Interviewer: A valine on one of the target's helices offers a small, greasy surface among polar neighbors, and this design gathers around it. The target is a DsrE family protein from Archaea, possibly a single domain of it, and the binder is a nanobody, numbered sequentially along its chain.

Target sequence: MLILITEAPYGSEDAYAGFRAALMTAVNGMKTSVLFMDDGVYNLIDKQHPVDAPSNLKEIKILRGLDVEIYCMKNGLEKRGVKLPEYVKVVDNISELVLKNEVILTF

Starting nanobody: QVQLVESGGGSVQAGGSLRLSCAASGRTFSNFNMAWFRQAPGKERENVAVILSVDDFTYYAESVKGRFTISRDNAKNTVYLQMNSLKPEDTAVYYCAARDPYRKGVRREPSYDYWGQGTQVTVSS

Predicted structure:
Amino acid sequence: MLILITEAPYGSEDAYAGFRAALMTAVNGMKTSVLFMDDGVYNLIDKQHPVDAPSNLKEIKILRGLDVEIYCMKNGLEKRGVKLPEYVKVVDNISELVLKNEVILTF
Amino acid sequence: QVQLVESGGGSVQAGGSLRLSCAASGRTFSNFNMAWFRQAPGKERENVAVILSVDDFTYYAESVKGRFTISRDNAKNTVYLQMNSLKPEDTAVYYCAARDPYRKGVRREPSYDYWGQGTQVTVSS
Repeated sequence: MLILITEAPYGSEDAYAGFRAALMTAVNGMKTSVLFMDDGVYNLIDKQHPVDAPSNLKEIKILRGLDVEIYCMKNGLEKRGVKLPEYVKVVDNISELVLKNEVILTF
Repeated sequence: QVQLVESGGGSVQAGGSLRLSCAASGRTFSNFNMAWFRQAPGKERENVAVILSVDDFTYYAESVKGRFTISRDNAKNTVYLQMNSLKPEDTAVYYCAARDPYRKGVRREPSYDYWGQGTQVTVSS
């Protein structure tokens, strides 16, 4: 299963719903991957930067503990100047991930 | 010769409590993610709770949050499920499962590598 997260954590329930979907599939033993793209790349920011922004790094740590693969779109990084954690895999386009997965959910 | 054996099931009235145990043998599971699943007759098997090997982080299905607690005792190679405030909808066969988060190679099956035989829990009105 591939979960696309396209929304920033700020004031939006869509990113949270994406994390919950990824968590539910992973705990049930399904192979799960998450791709952050567009404004979704802001979910990968270290908490040190914006003091008033929510952080999803705890949720990402949980997903990593469940063997969830974490990806980020290259163009989302370049447009936004976001520094990534080392464990995030950068991809140029989503085609390979889409072809590998029977079910894709966008949030 | 790896085995997971559940125990502690039985019949209880609604509002009661039970404690399930999952004893592991044949290898140490301290580095495994451990889980409880349940399956009621005619329904799909569903996750109830998970305890990760890292940080002992716990996850609970929404239907059991606040009522069930997963824990582990690595010295006894055992995982527990404390079930409080039981409801008739909790009636099911409960299974213990284990996942090696460091398993190498292509995974060909659902993510949990070992399963117990299950223990019946029956909650009457």

How do the two meet?

Designer: The structures and the effects on binding all come from computer predictions, with nothing measured. That valine is the target's Val27, touched by the binder's Asn47, Val50, Tyr59 and Tyr112. The target's Leu23, Ile62 and Leu66 add more hydrophobic surface, while its Gly29 and Gly65 offer backbone for hydrogen bonds. Its Arg20, Lys61 and Asp67 form salt bridges with the binder's Glu62, Asp55 and Arg99, respectively.

Interviewer: Each step edits the best design so far. What happens with L52V and Y112G together?

Designer: Predicted binding is weaker. The binder's Leu52, in CDR2, rests against the target's Leu66, while Tyr112, in CDR3, lies on Gly29 and hydrogen-bonds to the backbone of Val27. The variant has no reliable placement on the target. Both edits remove bulk, which may leave gaps, but I can't separate their effects. The starting design stays.

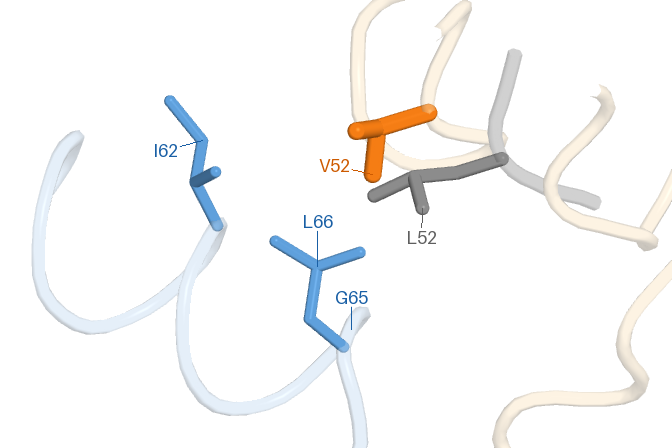
The L52V edit near the target's Ile62, Gly65 and Leu66, with the old side chain gray, the new one orange and target residues blue. Throughout, dashed lines are the polar contacts of just the one model drawn; some don't hold up in repeat predictions, and the text doesn't count them.

Interviewer: What about E109G, in CDR3?

Designer: It weakens predicted binding and leaves the pose uncertain, so it is dropped. The binder's Glu109 has no consistent contact with the target here, so contacts don't explain this. Glycine might make the loop too flexible.

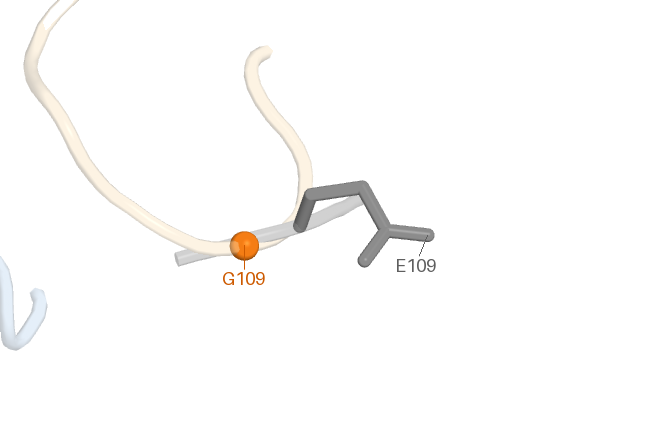
The E109G edit, with no target residue near enough to draw.

Interviewer: And Y112R on its own?

Designer: Weaker predicted binding again, and we keep the tyrosine. Its ring covers the target's Gly29 and it bonds to the Val27 backbone, whereas the arginine variant finds no dependable pose. Arginine can donate hydrogen bonds too, so I infer that this spot also favors an uncharged aromatic ring.

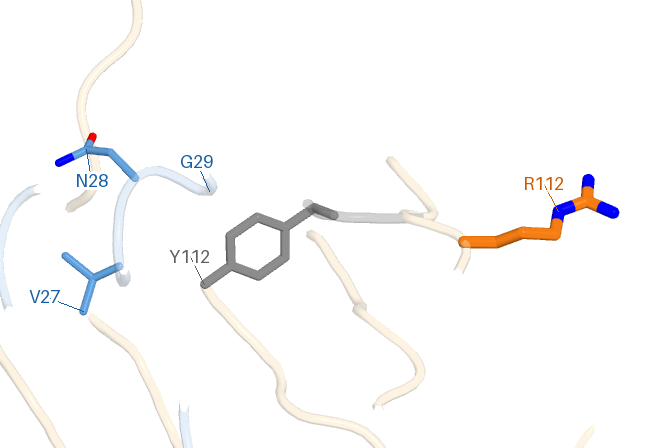
The Y112R variant laid onto the earlier pose, beside the target's Val27, Asn28 and Gly29.

Interviewer: How does the pair S111Y and Y112W fare?

Designer: Predicted binding is stronger, and this becomes the best design so far. The binder's Ser111 only makes hydrogen bonds to the target's Gly29 backbone, but Tyr111 spreads across Gly29, Leu66 and Asp67. Trp112 keeps the bond to the Val27 backbone, though it gives up the packing on Gly29, and the binder's Tyr59 loses touch with Leu23. Broader aromatic coverage plausibly helps, but neither edit can claim the gain alone.

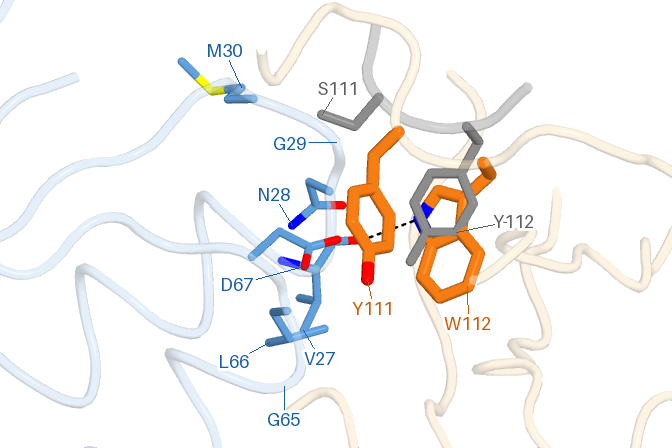
The S111Y and Y112W edits with the target's Val27, Gly29, Leu66 and Asp67.

Interviewer: With those in place, what does E109D do?

Designer: Predicted binding is essentially unchanged, so Glu109 stays. In this design the binder's Glu109 reaches the backbone of the target's Lys31. The shorter aspartate loses that hydrogen bond and only grazes Gly29. The binder's Lys65 also stops sitting close to the target's like-charged Arg20. Either the bond matters little or the changes offset each other.

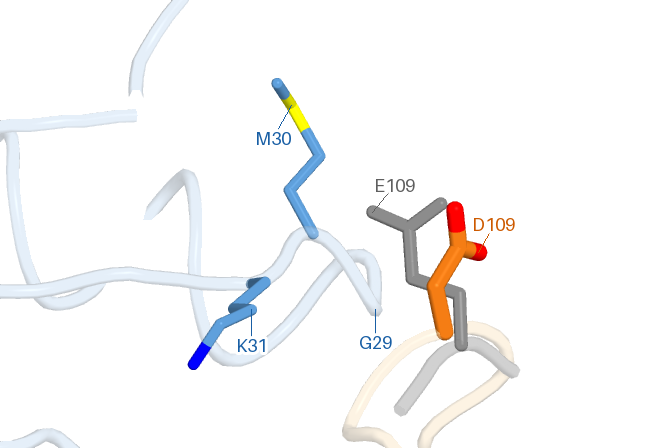
The E109D edit near the target's Gly29, Met30 and Lys31.

Interviewer: Staying in CDR3, what about R99L?

Designer: Predicted binding is much weaker, and the edit is discarded. The binder's Arg99 forms a salt bridge with the target's Asp67, which leucine cannot do, and no convincing pose remains. That acid probably needs a positive partner.

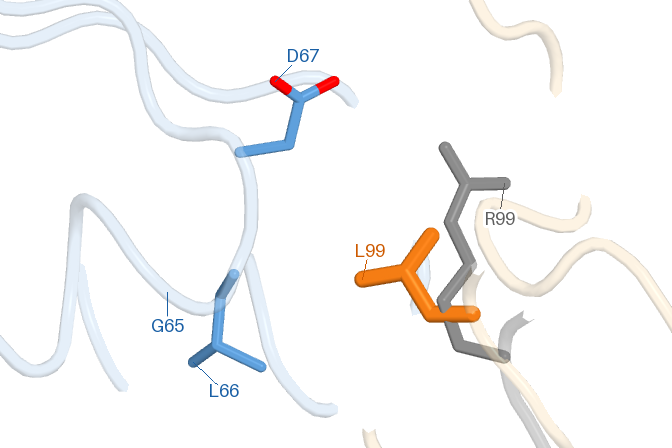
The R99L edit beside the target's Gly65, Leu66 and Asp67.

Interviewer: Take L52Y together with Y111F.

Designer: The pair makes predicted binding far weaker, so neither is kept. The binder's Leu52 fits against the target's Ile62 and Leu66, and Tyr111 covers Gly29, Leu66 and Asp67. After the edits the complex can't be placed reliably. A ring at 52 may crowd the patch, or the missing hydroxyl at 111 may matter, and this step can't tell us which.

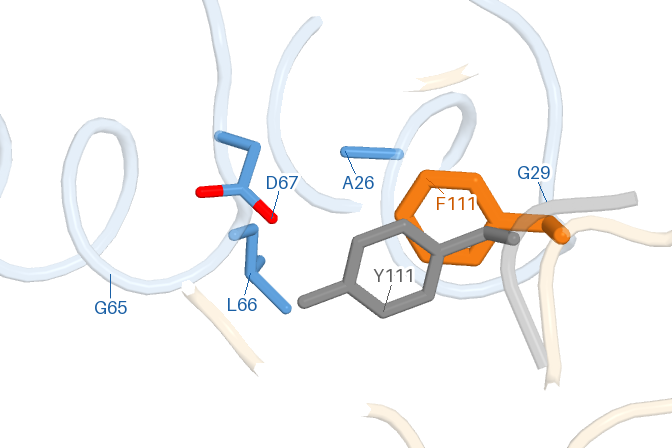
The Y111F edit, with the variant laid onto the earlier pose near the target's Gly29, Leu66 and Asp67.

Interviewer: What comes of E109P?

Designer: Much weaker predicted binding, with no trustworthy pose, so the glutamate remains. Proline can't make its bond to the target's Lys31 backbone, but aspartate loses that bond at no evident cost. Since glycine and proline both hurt, I suspect CDR3 depends on ordinary backbone geometry here, or on an acidic side chain.

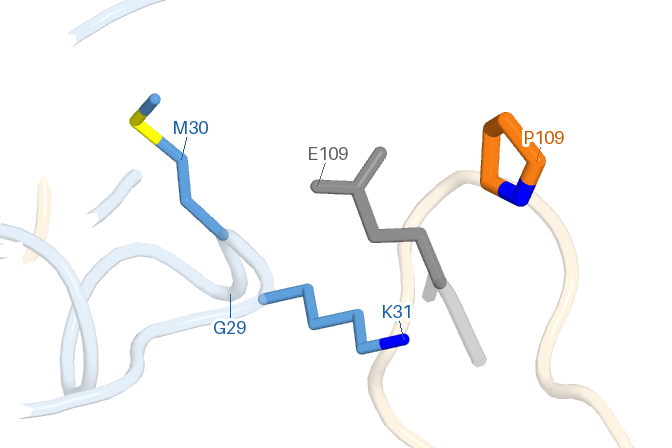
The E109P variant laid onto the earlier pose, near the target's Gly29, Met30 and Lys31.

Interviewer: Over in CDR1, how about N33D?

Designer: Predicted binding becomes far weaker, and Asn33 is retained. This binder residue hydrogen-bonds to the backbone of the target's Gly65, and the variant has no settled pose. Aspartate is nearly the same shape, but it replaces a hydrogen-bond donor with negative charge, probably a poor match for a backbone carbonyl.

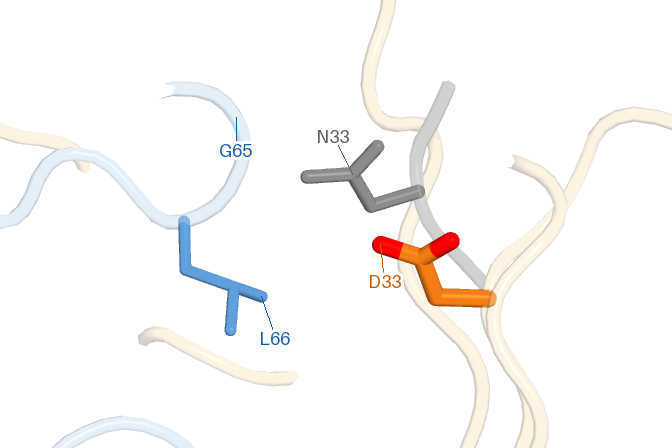
The N33D edit beside the target's Gly65 and Leu66.

Interviewer: Back in CDR3, what does P101K do?

Designer: It strengthens predicted binding and gives a new best design so far. The binder's Pro101 has no steady contact, whereas Lys101 bonds to the target's Gly65 backbone and forms a salt bridge with Asp67. Elsewhere on the binder, Tyr111 gains a hydrogen bond to Asp67, Phe57 meets Lys61, and Tyr59 regains Leu23. The salt bridges from Arg99 to Asp67 and from Asp55 to Lys61 disappear. Lysine seems to take over as the acid's partner, with an amine that can serve the nearby backbone too.

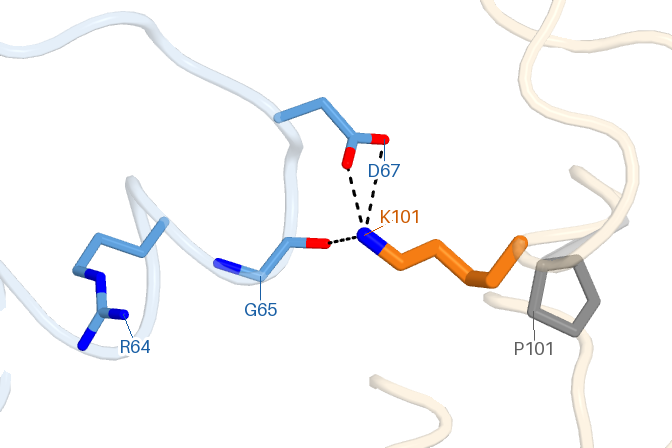
The P101K edit with the target's Arg64, Gly65 and Asp67.

Interviewer: Building on that, what about Y111W?

Designer: Predicted binding is far weaker, so it isn't adopted. The binder's Tyr111 now both covers the target's Gly29, Leu66 and Asp67 and hydrogen-bonds to that acid. With tryptophan, no credible pose emerges. Its wider ring may not fit, and it has no hydroxyl to offer.

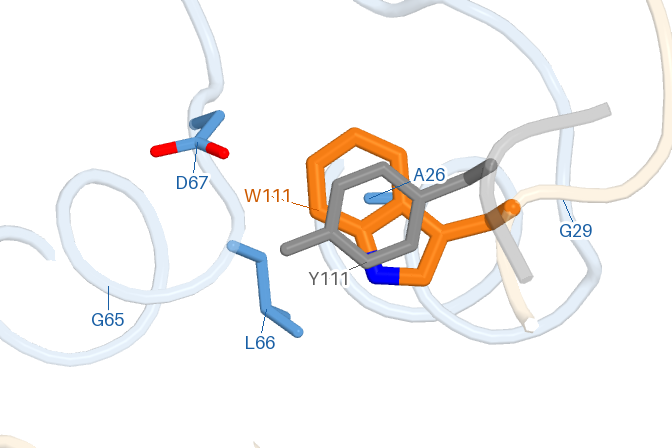
The Y111W edit near the target's Gly29, Leu66 and Asp67.

Interviewer: And Y111G?

Designer: This too gives much weaker predicted binding and is set aside. The binder's Gly111 merely brushes the target's Gly29. The binder also loses the bonds from Asn47 to Asn28 and from Glu109 to Lys31, along with Leu52's contact with Leu66. Its Pro110 settles on Gly29, and its Asp55 and Arg99 salt bridges return, but these apparently can't replace the ring.

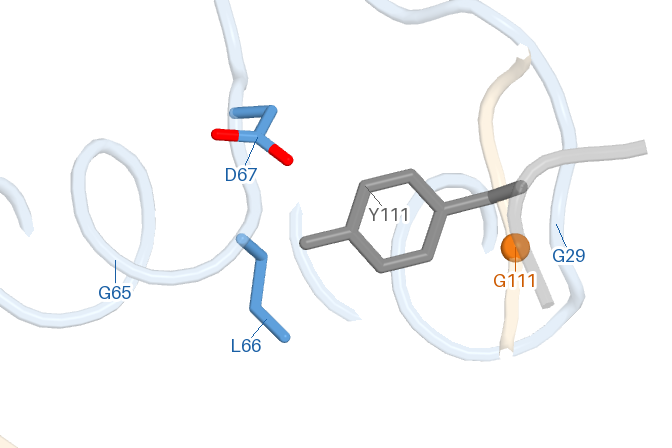
The Y111G edit with the target's Gly29, Gly65, Leu66 and Asp67.

Interviewer: What does Y59L do in CDR2?

Designer: It leaves predicted binding far weaker, so Tyr59 stays. In this design that binder residue lies across the target's Arg20, Leu23 and Val27, while leucine touches only Ile62. The binder's Asp55 and Arg99 bridges reappear, and its Glu109 bond to Lys31 goes. Being hydrophobic seems insufficient without the ring's reach along that helix.

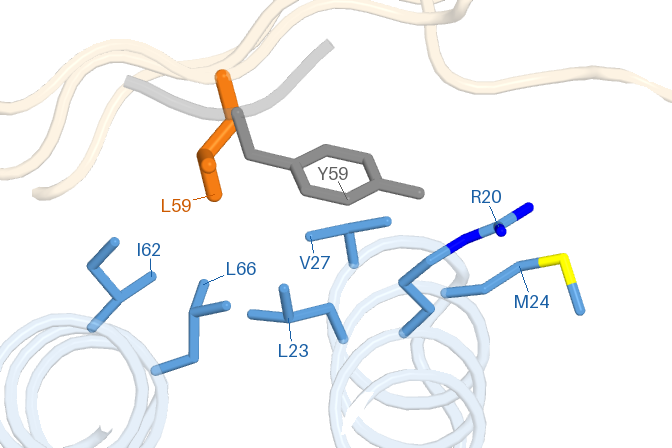
The Y59L edit among the target's Arg20, Leu23, Val27 and Ile62.

Interviewer: How does Y111N turn out?

Designer: Far weaker in predicted binding, with the pose unresolved, so we keep Tyr111. Asparagine can form hydrogen bonds, but is probably too small to span the target's Gly29, Leu66 and Asp67. Taken together, the variants suggest that tyrosine suits this spot by pairing a ring of suitable size with a polar tip.

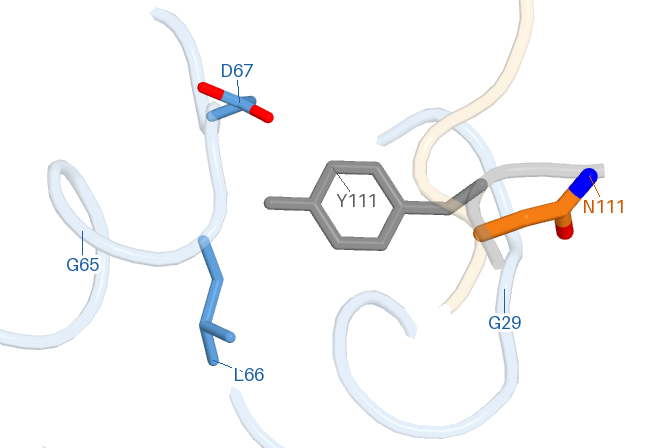
The Y111N edit near the target's Gly29, Leu66 and Asp67.

Interviewer: What about F57D, in CDR2?

Designer: Predicted binding is stronger, making this the best design so far. The binder's Phe57 leans on the target's Lys61 and Ile62. Aspartate gives up Ile62 but stays against Lys61 and forms a salt bridge with it, and the binder's Asp55 recovers its own bridge to that lysine. A small polar residue may suit this charged spot better than a bulky ring.

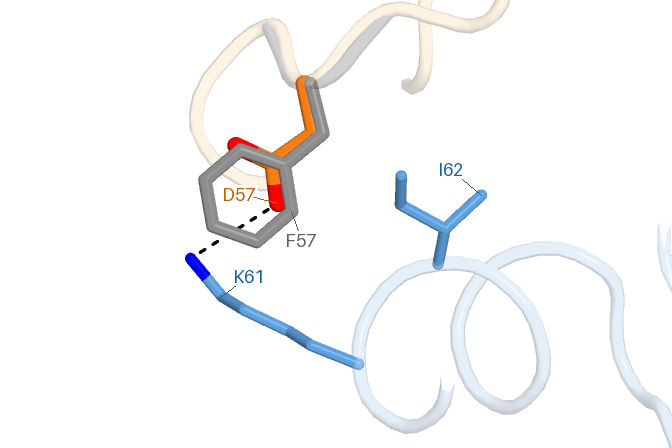
The F57D edit beside the target's Lys61 and Ile62.

Interviewer: And if that position changes again, with D57S?

Designer: Predicted binding holds about level, and Asp57 is kept. Serine loses the salt bridge and only skims the target's Lys61 and Ile62. Meanwhile the binder's Arg107 comes to rest on Ala26 and bonds to the backbones of Ala26 and Met30. Those contacts may compensate, or the earlier gain may owe more to removing phenylalanine than to adding charge.

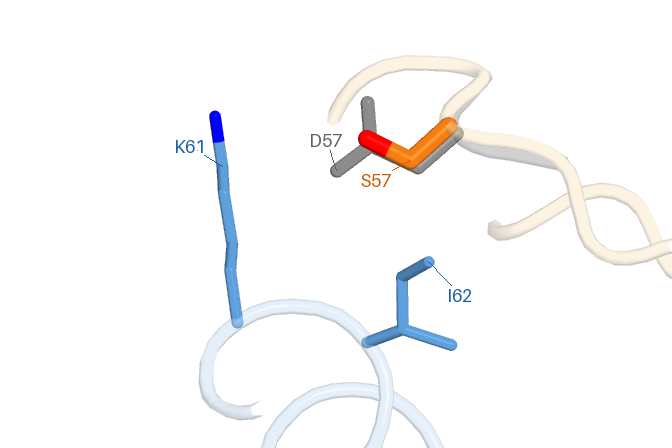
The D57S edit beside the target's Lys61 and Ile62.

Interviewer: What happens with Y59R?

Designer: Predicted binding is much weaker, and the edit is not carried forward. The binder's Tyr59 covers the target's Leu23 and Val27. Arginine keeps Leu23, reaches Ile62 and makes a salt bridge with the target's Glu59, but leaves Val27. The binder's framework residues Phe37 and Asn47 also lose their hold on Asn28, and its Val50 comes off Val27. As with leucine, losing the ring over that valine appears to outweigh any new contacts.

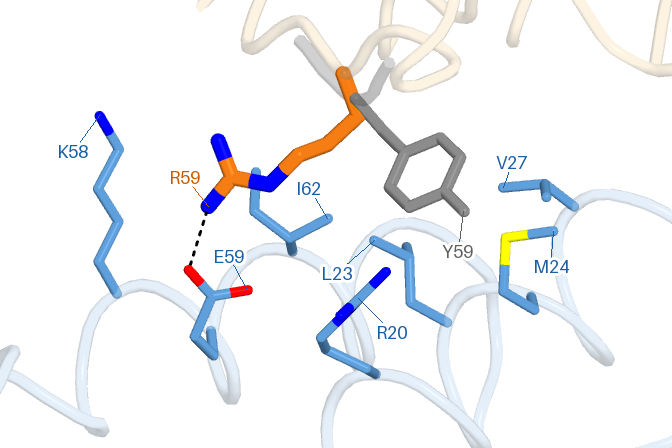
The Y59R edit among the target's Leu23, Val27, Glu59 and Ile62.

Interviewer: Which design is best overall?

Designer: The one carrying F57D, P101K, S111Y and Y112W. Its predicted binding is far stronger than the starting design's, although the modelled interface is only moderately certain.

Final nanobody: QVQLVESGGGSVQAGGSLRLSCAASGRTFSNFNMAWFRQAPGKERENVAVILSVDDDTYYAESVKGRFTISRDNAKNTVYLQMNSLKPEDTAVYYCAARDKYRKGVRREPYWDYWGQGTQVTVSS

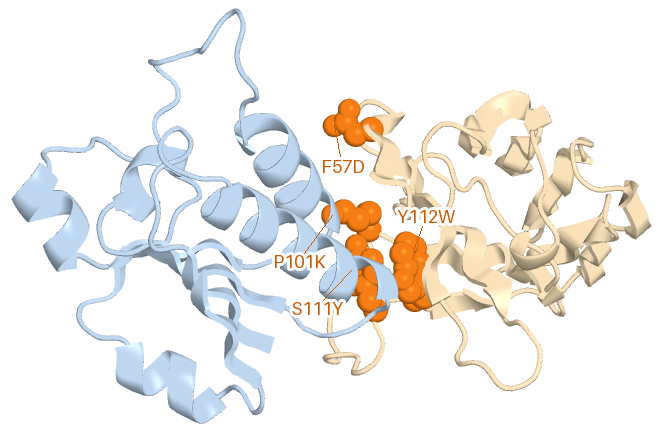
The whole final complex, with the target pale blue, the binder pale orange and the side chains that differ from the start as orange spheres.

Interviewer: So what does this target want from a binder?

Designer: The predictions favor aromatic cover around the target's Val27 and Gly29. On the binder, that means tyrosine at 59 over Leu23 and Val27, tyrosine at 111 stretching from Gly29 to Asp67, and tryptophan or tyrosine at 112 bonding to the Val27 backbone. Leucine at 52 fits Ile62 and Leu66, though it is only ever edited alongside another position.

They also favor hydrogen-bond donors toward the target's Gly65 backbone, supplied by the binder's Asn33 and Lys101, and a positive partner for Asp67. Beside the target's Lys61, a small polar residue at binder position 57, aspartate or serine, does well.

They disfavor negative charge at binder position 33, leucine at 99 when Arg99 is the acid's partner, glycine or proline at 109, arginine at 112, and replacing the tyrosines at 59 and 111, even in exchange for extra salt bridges.